The target is a hydrogenase maturation protease from Calditrichota.

Target sequence: MDYEQLKQIISSKPLIIGIGNELRGDDGAGIILVQRIQTSGYKNTLIVGGTPENYLQKIITMPSESRLWIDAINWGSSAGGFKIFQKEEINHFAISTHNFSLTVITKFLNEFRPIPDFFLGIQPQNLALGEYLSTPVDHIVNELAGIITKQLEKSGLI

Starting minibinder sequence: SEEERAFRAAQKLVKRLRKALKELLKVKPPALRPKIRIVDNLVQQFIERLEATPKGSAEYRELKKRFVRLADTLEEIVDIFRQ

Folding the sequences together gives this model.
Amino acid sequence: MDYEQLKQIISSKPLIIGIGNELRGDDGAGIILVQRIQTSGYKNTLIVGGTPENYLQKIITMPSESRLWIDAINWGSSAGGFKIFQKEEINHFAISTHNFSLTVITKFLNEFRPIPDFFLGIQPQNLALGEYLSTPVDHIVNELAGIITKQLEKSGLI
Amino acid sequence: SEEERAFRAAQKLVKRLRKALKELLKVKPPALRPKIRIVDNLVQQFIERLEATPKGSAEYRELKKRFVRLADTLEEIVDIFRQ
């Protein structure tokens, strides 16, 4: 189950990276989840929005044993579903006008700091302009924040 | 050896790609210039690490293999910047 895999990832002292656009409804899910994790006091977090290529130096230098990328991904599940994706899967599901795919970004990062990358996708419902999460996405973001925070405490990371 | 030939080709390719990045800085919009600089600075840091690593070490052999992969990835990145 993805909850157990997520707990194992959190135990590995990840840099937790939020991707998305908080002005486009549920496309803010990754950002909002990271913001909620930040309230726990965990320092290894970064919000890159839609431009991870602007943060390459910081991603390389922050102390971590892995990277956990969090984004809204449409893979055809019900709204508020979540999944841990393989990196080969994520380019097929992300709709972006950005110049840099996460595949290219992670390939580049791994030549400088070869640590595992993990990808947490949240199924969106609504991507229209607005600074709100839909009800099902808000519920899963709150649940995931609680699970991640609890595992960070259990692992002594906060 | 094939590994050494690949490394020498990678050195030449990275040098050519870095020249291309410098030319792109002259013509690309201001929003892209910091991104181009970040990439070039990181490539420079890798080269400096490679040059500072003892050539007989296991670390050096690993860095040479990574440099060949870096050259491929850098070419992809430069192609993105050109679009």
């Amino acid at each position: 189950m993805d909850y157990e895999q997520l707990k194992q990832i959190i135990s590995s002292k990840p840099l937790i990276i939020g991707i998305g656009n908080e002005l486009r409804g549920d496309d803010g899910a990754g950002i909002i989840l990271v913001q909620r994790i930040q309230t726990s006091g965990y320092k290894n977090t970064l919000i890159v929005g839609g431009t991870p290529e602007n943060y390459l130096q910081k991603i390389i230098t922050m102390p971590s044993e892995s990277r956990l990328w969090i984004d809204a991904i449409n893979w055809g599940s019900s709204a508020g579903g979540f999944k841990i994706f393989q990196k080969e899967e994520i380019n097929h599901f992300a709709i972006s006008t950005h110049n840099f795919s996460l595949t290219v970004i992670t390939k580049f990062l791994n030549e400088f700091r070869p640590i595992p990358d993990f990808f947490l996708g949240i199924q969106p419902q609504n991507l229209a302009l607005g600074e709100y999460l839909s009800t099902p996405v808000d519920h899963i973001v709150n649940e995931l924040a609680g699970i991640i925070t609890k595992q960070l405490e259990k692992s002594g990371l906060i | 050896s094939e590994e050494e030939r690949a490394f020498r080709a990678a050195q030449k390719l990275v040098k050519r790609l870095r020249k291309a990045l410098k030319e792109l800085l002259k013509v690309k919009p201001p929003a892209l210039r910091p991104k181009i600089r970040i990439v070039d600075n990181l490539v420079q840091q890798f080269i400096e690490r490679l040059e500072a690593t003892p050539k007989g070490s296991a670390e050096y052999r690993e860095l040479k293999k990574r440099f060949v992969r870096l050259a491929d990835t850098l070419e992809e990145i430069v192609d993105i910047f050109r679009q």

Every structure and outcome here comes from computational prediction, and no affinity has been measured.

## Ile77Glu and Ile80Arg

What happens if two isoleucines in the binder's third helix become charged residues? The mutant carrying Ile77Glu and Ile80Arg is predicted to impair binding severely relative to its parent, the starting design.

In the parent, Ile77 rests against the target's Phe100, Val104 and Phe108, while Ile80 lies against Asn99, Phe100 and Val104. The mutant cannot be placed on the target with confidence, so its own contacts are unknown. The surface it would have to cover is largely hydrophobic, and charged groups probably give up their water there for little in return. Either mutation, or both, could be responsible. The starting design remains the parent.

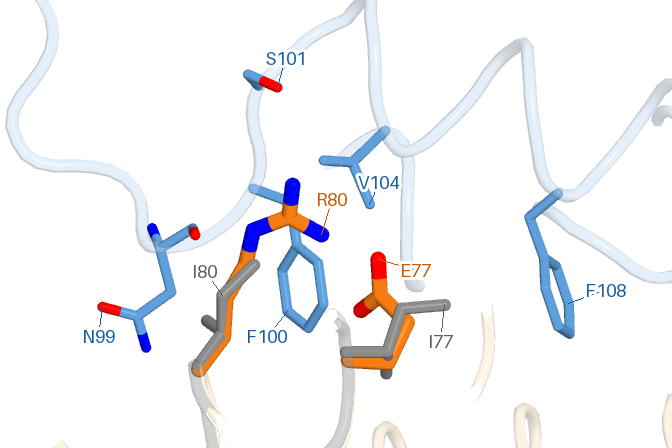
Ile77Glu and Ile80Arg are laid onto the parent's pose near the target's Asn99, Phe100, Ser101, Val104 and Phe108, with old side chains in gray, new ones in orange and target residues in blue. Only one of the repeated predictions is pictured each time, with dashes for its possible hydrogen bonds; a bond that most other predictions lack is treated as absent in the text.

## Leu50Ile

Does it matter where a side chain branches? Leu50Ile, in the binder's second helix, is expected to leave affinity about the same.

Leucine and isoleucine are hydrophobic isomers, and neither makes a steady contact with the target from this position. Elsewhere, the binder's Val43 loses its contact with the target's Phe108, at no evident cost. The mutation is not kept.

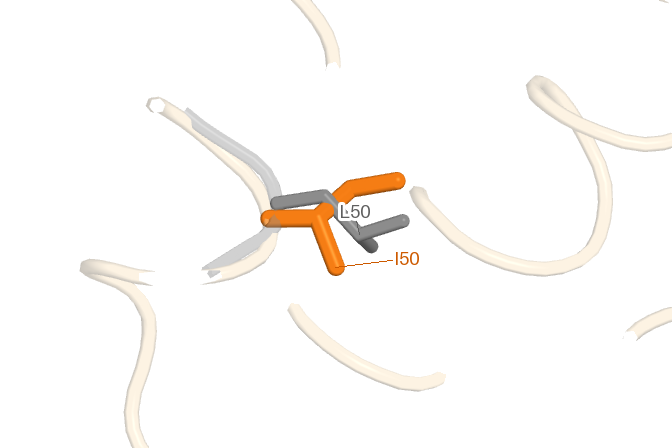
Leu50Ile is shown with no target residue close enough to draw.

## Leu32Ile and Pro34Lys

What about changing Leu32 to isoleucine and Pro34 to lysine, both in the second helix? Together, Leu32Ile and Pro34Lys are predicted to improve binding.

The contacts do not explain the gain. Leu32 only grazes the target's Asn99, and neither Ile32 nor either residue at position 34 touches the target consistently. The binder's Val43 again loses contact with the target's Phe108. Lysine generally suits a helix better than proline, which lacks a backbone amide hydrogen, so the binder's own fold may benefit. The mutations are not tested separately, however, and neither can take the credit. Both are carried forward in the new parent.

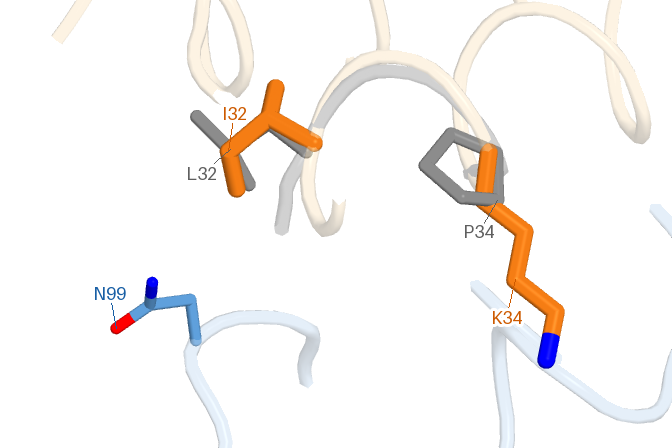
Leu32Ile and Pro34Lys are shown with the target's Asn99.

## Arg66Leu

Can leucine stand in for an arginine in the third helix? Arg66Leu is expected to reduce affinity sharply.

The parent's Arg66 donates hydrogen bonds to the backbone of the target's Glu111 and Phe112, at the end of a helix, and lies against Pro114 in the following loop. Backbone carbonyls at a helix end often lack partners, and arginine has both the reach and the donors to satisfy them. Leucine is shorter and its side chain cannot form hydrogen bonds, which plausibly explains why no reliable complex emerges. Arg66 stays.

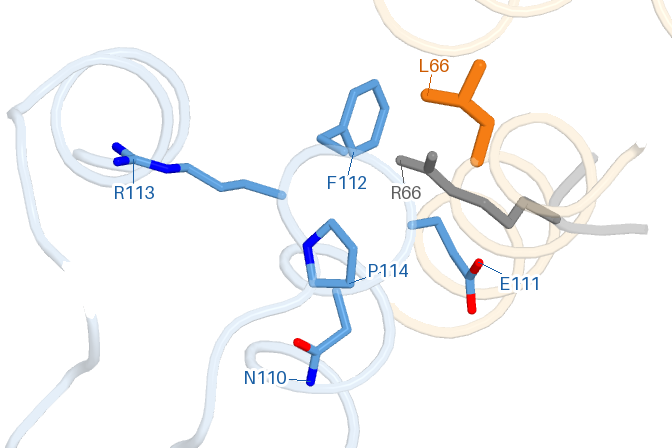
Arg66Leu is laid onto the parent's pose beside the target's Asn110, Glu111, Phe112, Arg113 and Pro114.

## Leu50Ile again

How does Leu50Ile fare in a parent that carries Ile32 and Lys34? Predicted binding is essentially unchanged.

Position 50 still has no lasting contact with the target, whichever isomer occupies it. The binder's Ile80 picks up a contact with the target's Val104, but that shift brings no clear benefit. The parent keeps Leu50.

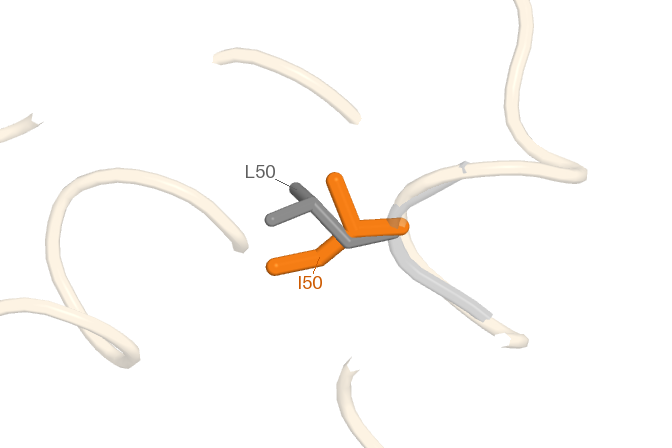
The Leu50Ile site appears without target residues, since none is near enough.

## Gln45Lys

What if a neutral polar residue in the second helix takes on a positive charge? Gln45Lys is predicted to impair binding.

Gln45 forms a hydrogen bond with the target's Gln57, whereas Lys45 hardly reaches that residue. A glutamine amide can both donate and accept hydrogen bonds, while the longer lysine can only donate. Losing this well-matched pairing is the likely cost, and a contact gained between the binder's Ile80 and the target's Val104 does not make up for it. Gln45 is retained.

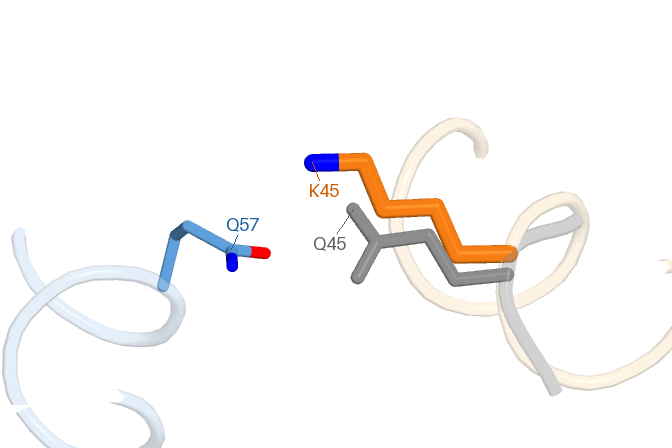
Gln45Lys is shown next to the target's Gln57.

## Leu42Ala and Thr73Ile

Suppose one side chain shrinks in the second helix while another becomes more hydrophobic in the third: what follows? The combination of Leu42Ala and Thr73Ile is expected to reduce affinity.

Leu42 nestles among the target's Leu56, Gln57, Ile60, Phe108 and Phe112. Alanine keeps only the contacts with the phenylalanines, probably leaving a gap beside the others. Meanwhile, Ile73 preserves threonine's contacts with the target's Lys107 and Phe108 and adds Glu111, and the binder's Ile80 gains a contact with the target's Asn99. The lost packing at position 42 is the natural suspect, though this mutant alone cannot separate the two mutations. The parent is unchanged.

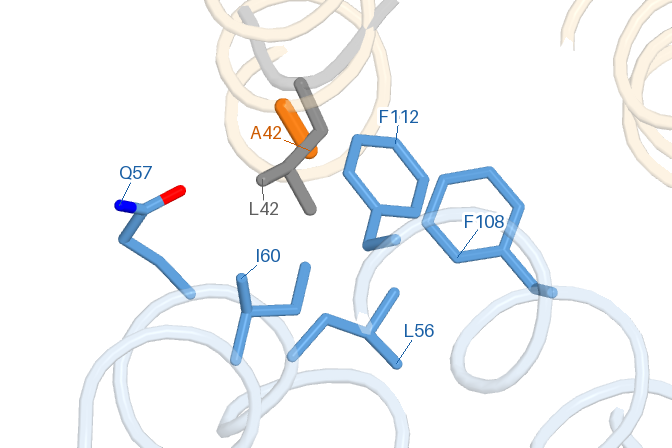
Leu42Ala is shown among the target's Leu56, Gln57, Ile60, Phe108 and Phe112.

## Thr73Ile

What does Thr73Ile do by itself? This mutant is expected to enhance affinity.

Like threonine, isoleucine branches at its first side-chain carbon, but it has an ethyl group in place of the hydroxyl. It still lies against the target's Lys107 and Phe108 and now extends to Glu111, although the binder's Leu70 loses its own contact with Glu111. Charged residues have hydrocarbon stems, and isoleucine probably fits those stems and the aromatic ring better than threonine does. The result also points to Leu42Ala as the harmful mutation in the previous pair. Ile73 joins the parent.

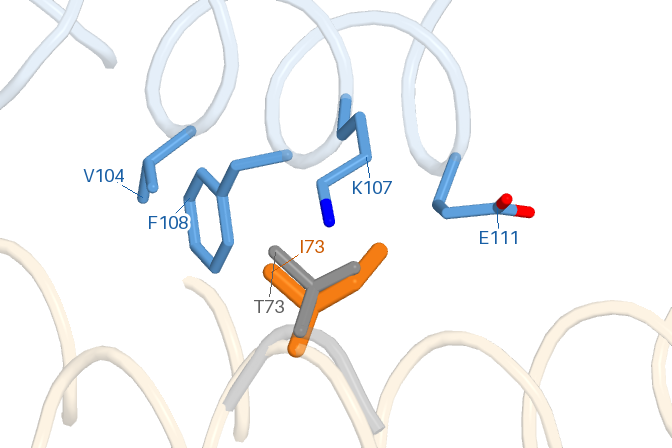
Thr73Ile is shown with the target's Val104, Lys107, Phe108 and Glu111.

## Leu42Gln

How does position 42 respond to a polar residue of roughly leucine's size? For Leu42Gln, the prediction is a large reduction in affinity.

Leu42 bridges two target helices, touching Leu56, Gln57 and Ile60 on one and Phe108 and Phe112 on the other. With glutamine, the model finds no convincing way to seat the binder. An amide in this mostly nonpolar hollow would probably be short of hydrogen-bond partners. Taken with the alanine result, this suggests that the site needs both bulk and hydrophobicity. The parent keeps its leucine.

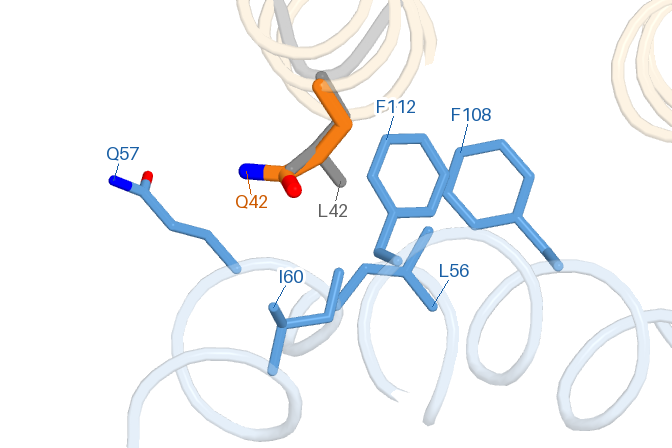
Leu42Gln is shown with the target's Leu56, Gln57, Ile60, Phe108 and Phe112.

## Arg69His and Ile73Trp

What comes of placing two aromatic rings a turn apart on the third helix? Arg69His with Ile73Trp is predicted to impair binding greatly.

In the parent, Arg69 lies along the target's Glu111 and forms a salt bridge with it, while Ile73 fits against Lys107, Phe108 and Glu111. The mutant's placement is too uncertain to read contacts from. Histidine is shorter than arginine and mostly uncharged at neutral pH, so the salt bridge would probably go, and tryptophan may be too large for the space that isoleucine fills. Their separate effects are unknown, and neither mutation is kept.

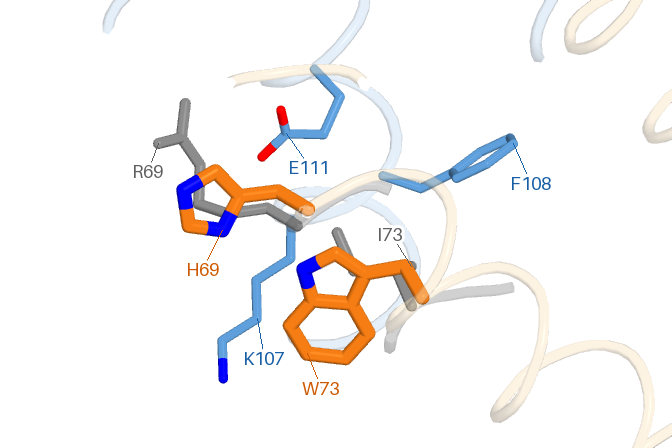
Ile73Trp and Arg69His are shown with the target's Lys107, Phe108 and Glu111.

## Leu50Ile with Ile73 present

How does Leu50Ile behave once the parent carries Ile73? It is expected to make little difference to affinity.

Neither side chain engages the target steadily. Similar results in three backgrounds suggest that this position is indifferent to the exchange, although they say little about more drastic substitutions. Leu50 remains.

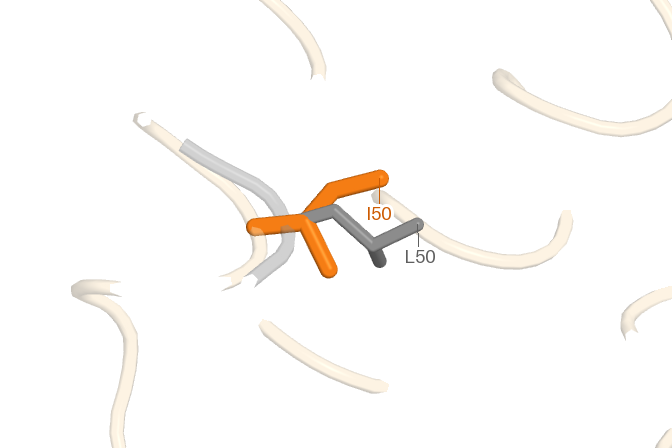
Leu50Ile is shown on the binder, with no target residue within drawing range.

## Ile80Tyr

What does an aromatic side chain do near the end of the third helix? Tyrosine in place of Ile80 is predicted to impair binding.

Both Ile80 and Tyr80 lie against the target's Phe100, so the larger ring finds no new partner. Farther away, the binder's Lys35 trades its hydrogen bond to the target's Asn54 for a simple packing contact. That could reflect a small shift in how the binder sits, but the contacts do not establish a cause. Ile80Tyr is set aside.

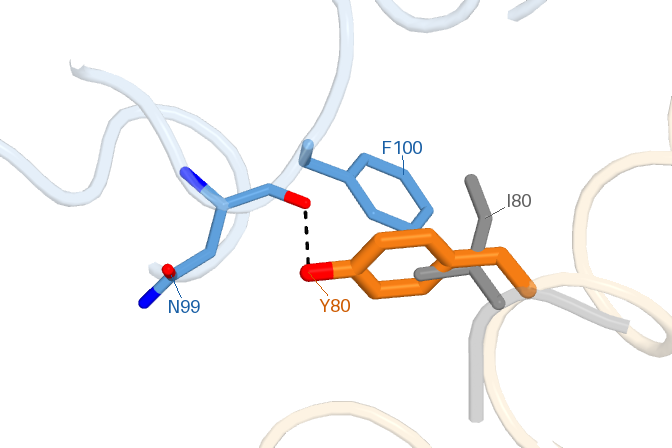
Ile80Tyr is shown beside the target's Asn99 and Phe100.

## Asp79Glu

Does lengthening an acidic side chain in the third helix change anything? With Asp79Glu, expected affinity stays about level.

The mutation keeps the negative charge and adds one methylene group. Although position 79 neighbors Ile80 in the sequence, neither its aspartate nor its glutamate makes a steady contact with the target, which fits the lack of effect. The parent retains Asp79.

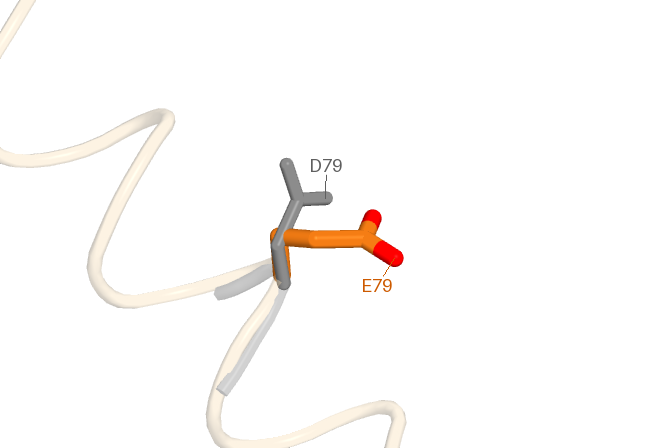
Asp79Glu is shown with no target residue close enough to include.

## Leu13Lys

What happens when a leucine in the binder's first helix becomes lysine? Leu13Lys is expected to enhance affinity substantially.

Neither Leu13 nor Lys13 holds a contact with the target, so the interface offers no direct explanation. Lysine might suit a solvent-exposed position better, or influence how the first helix supports the other two, but both ideas are conjecture. This mutant becomes the parent.

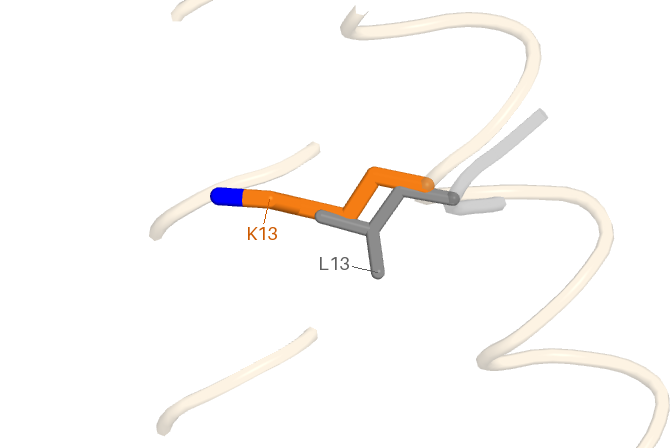
Leu13Lys is shown without target residues, as none lies close enough.

## Ile77Gln and Ile80Ser

How do uncharged polar residues fare at positions 77 and 80? Ile77Gln together with Ile80Ser is predicted to impair binding severely.

The parent's Ile77 covers the target's Phe100, Val104 and Phe108, and its Ile80 covers Phe100 and Val104. As with the charged pair, no dependable binding arrangement is found. The shared outcome suggests that the problem goes beyond charge to the loss of nonpolar packing, though the contribution of each position remains unresolved. Both isoleucines stay.

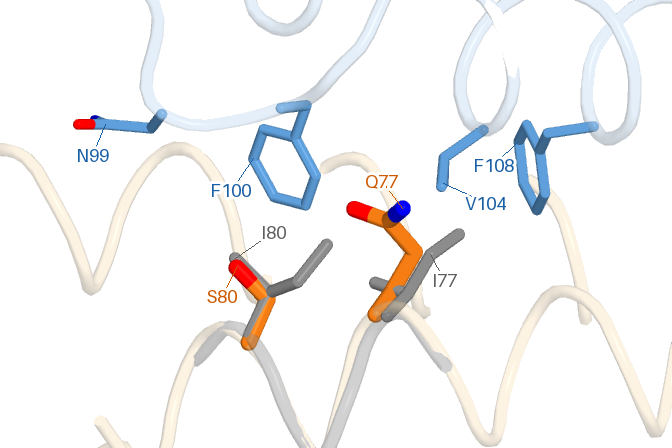
Ile77Gln and Ile80Ser are laid onto the parent's pose near the target's Asn99, Phe100, Val104 and Phe108.

## What the target asks of a binder

The best design overall carries Leu13Lys, Leu32Ile, Pro34Lys and Thr73Ile. It has a confidently modelled interface and is expected to have much higher affinity than the starting design.

Final sequence: SEEERAFRAAQKKVKRLRKALKELLKVKPPAIRKKIRIVDNLVQQFIERLEATPKGSAEYRELKKRFVRLADILEEIVDIFRQ

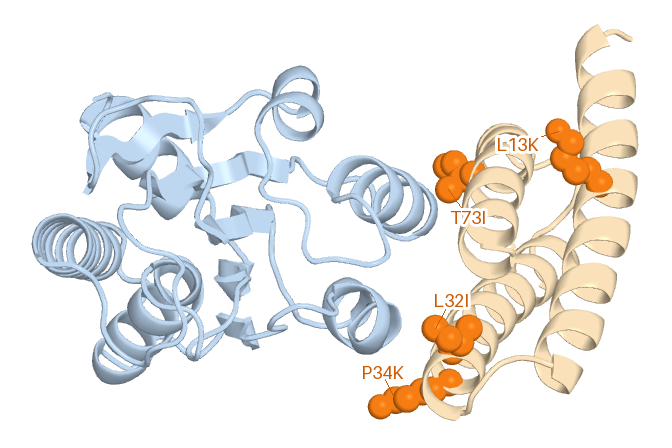
The final complex is shown with the target in pale blue, the binder in pale orange and the side chains that differ from the start as orange spheres.

The predictions favor a binder whose second and third helices lay hydrophobic side chains across the target's Leu56, Ile60, Phe100, Val104, Phe108 and Phe112. Leucine suits binder position 42, and isoleucine suits positions 73, 77 and 80. The binder's Ile38, Val39, Phe46, Leu70 and Phe81 complete this surface, though none is tested by mutation.

Around that core, the predictions favor matched polar partners: the binder's Gln45 for the target's Gln57, and its Arg66 for the backbone at Glu111. The modelled complex also has salt bridges from the binder's Lys35, Arg69 and Glu76 to the target's Glu53, Glu111 and Lys107, respectively, although their individual worth is not isolated. Away from the interface, Lys13 and the pair Ile32 and Lys34 are favored for reasons the contacts do not reveal.

The predictions argue against a small or polar residue at binder position 42, polar or charged pairs at 77 and 80, lysine at 45 and leucine at 66. They also disfavor tyrosine at 80 and the combination of His69 with Trp73, which suggests that this target rewards a close aliphatic fit more than added bulk.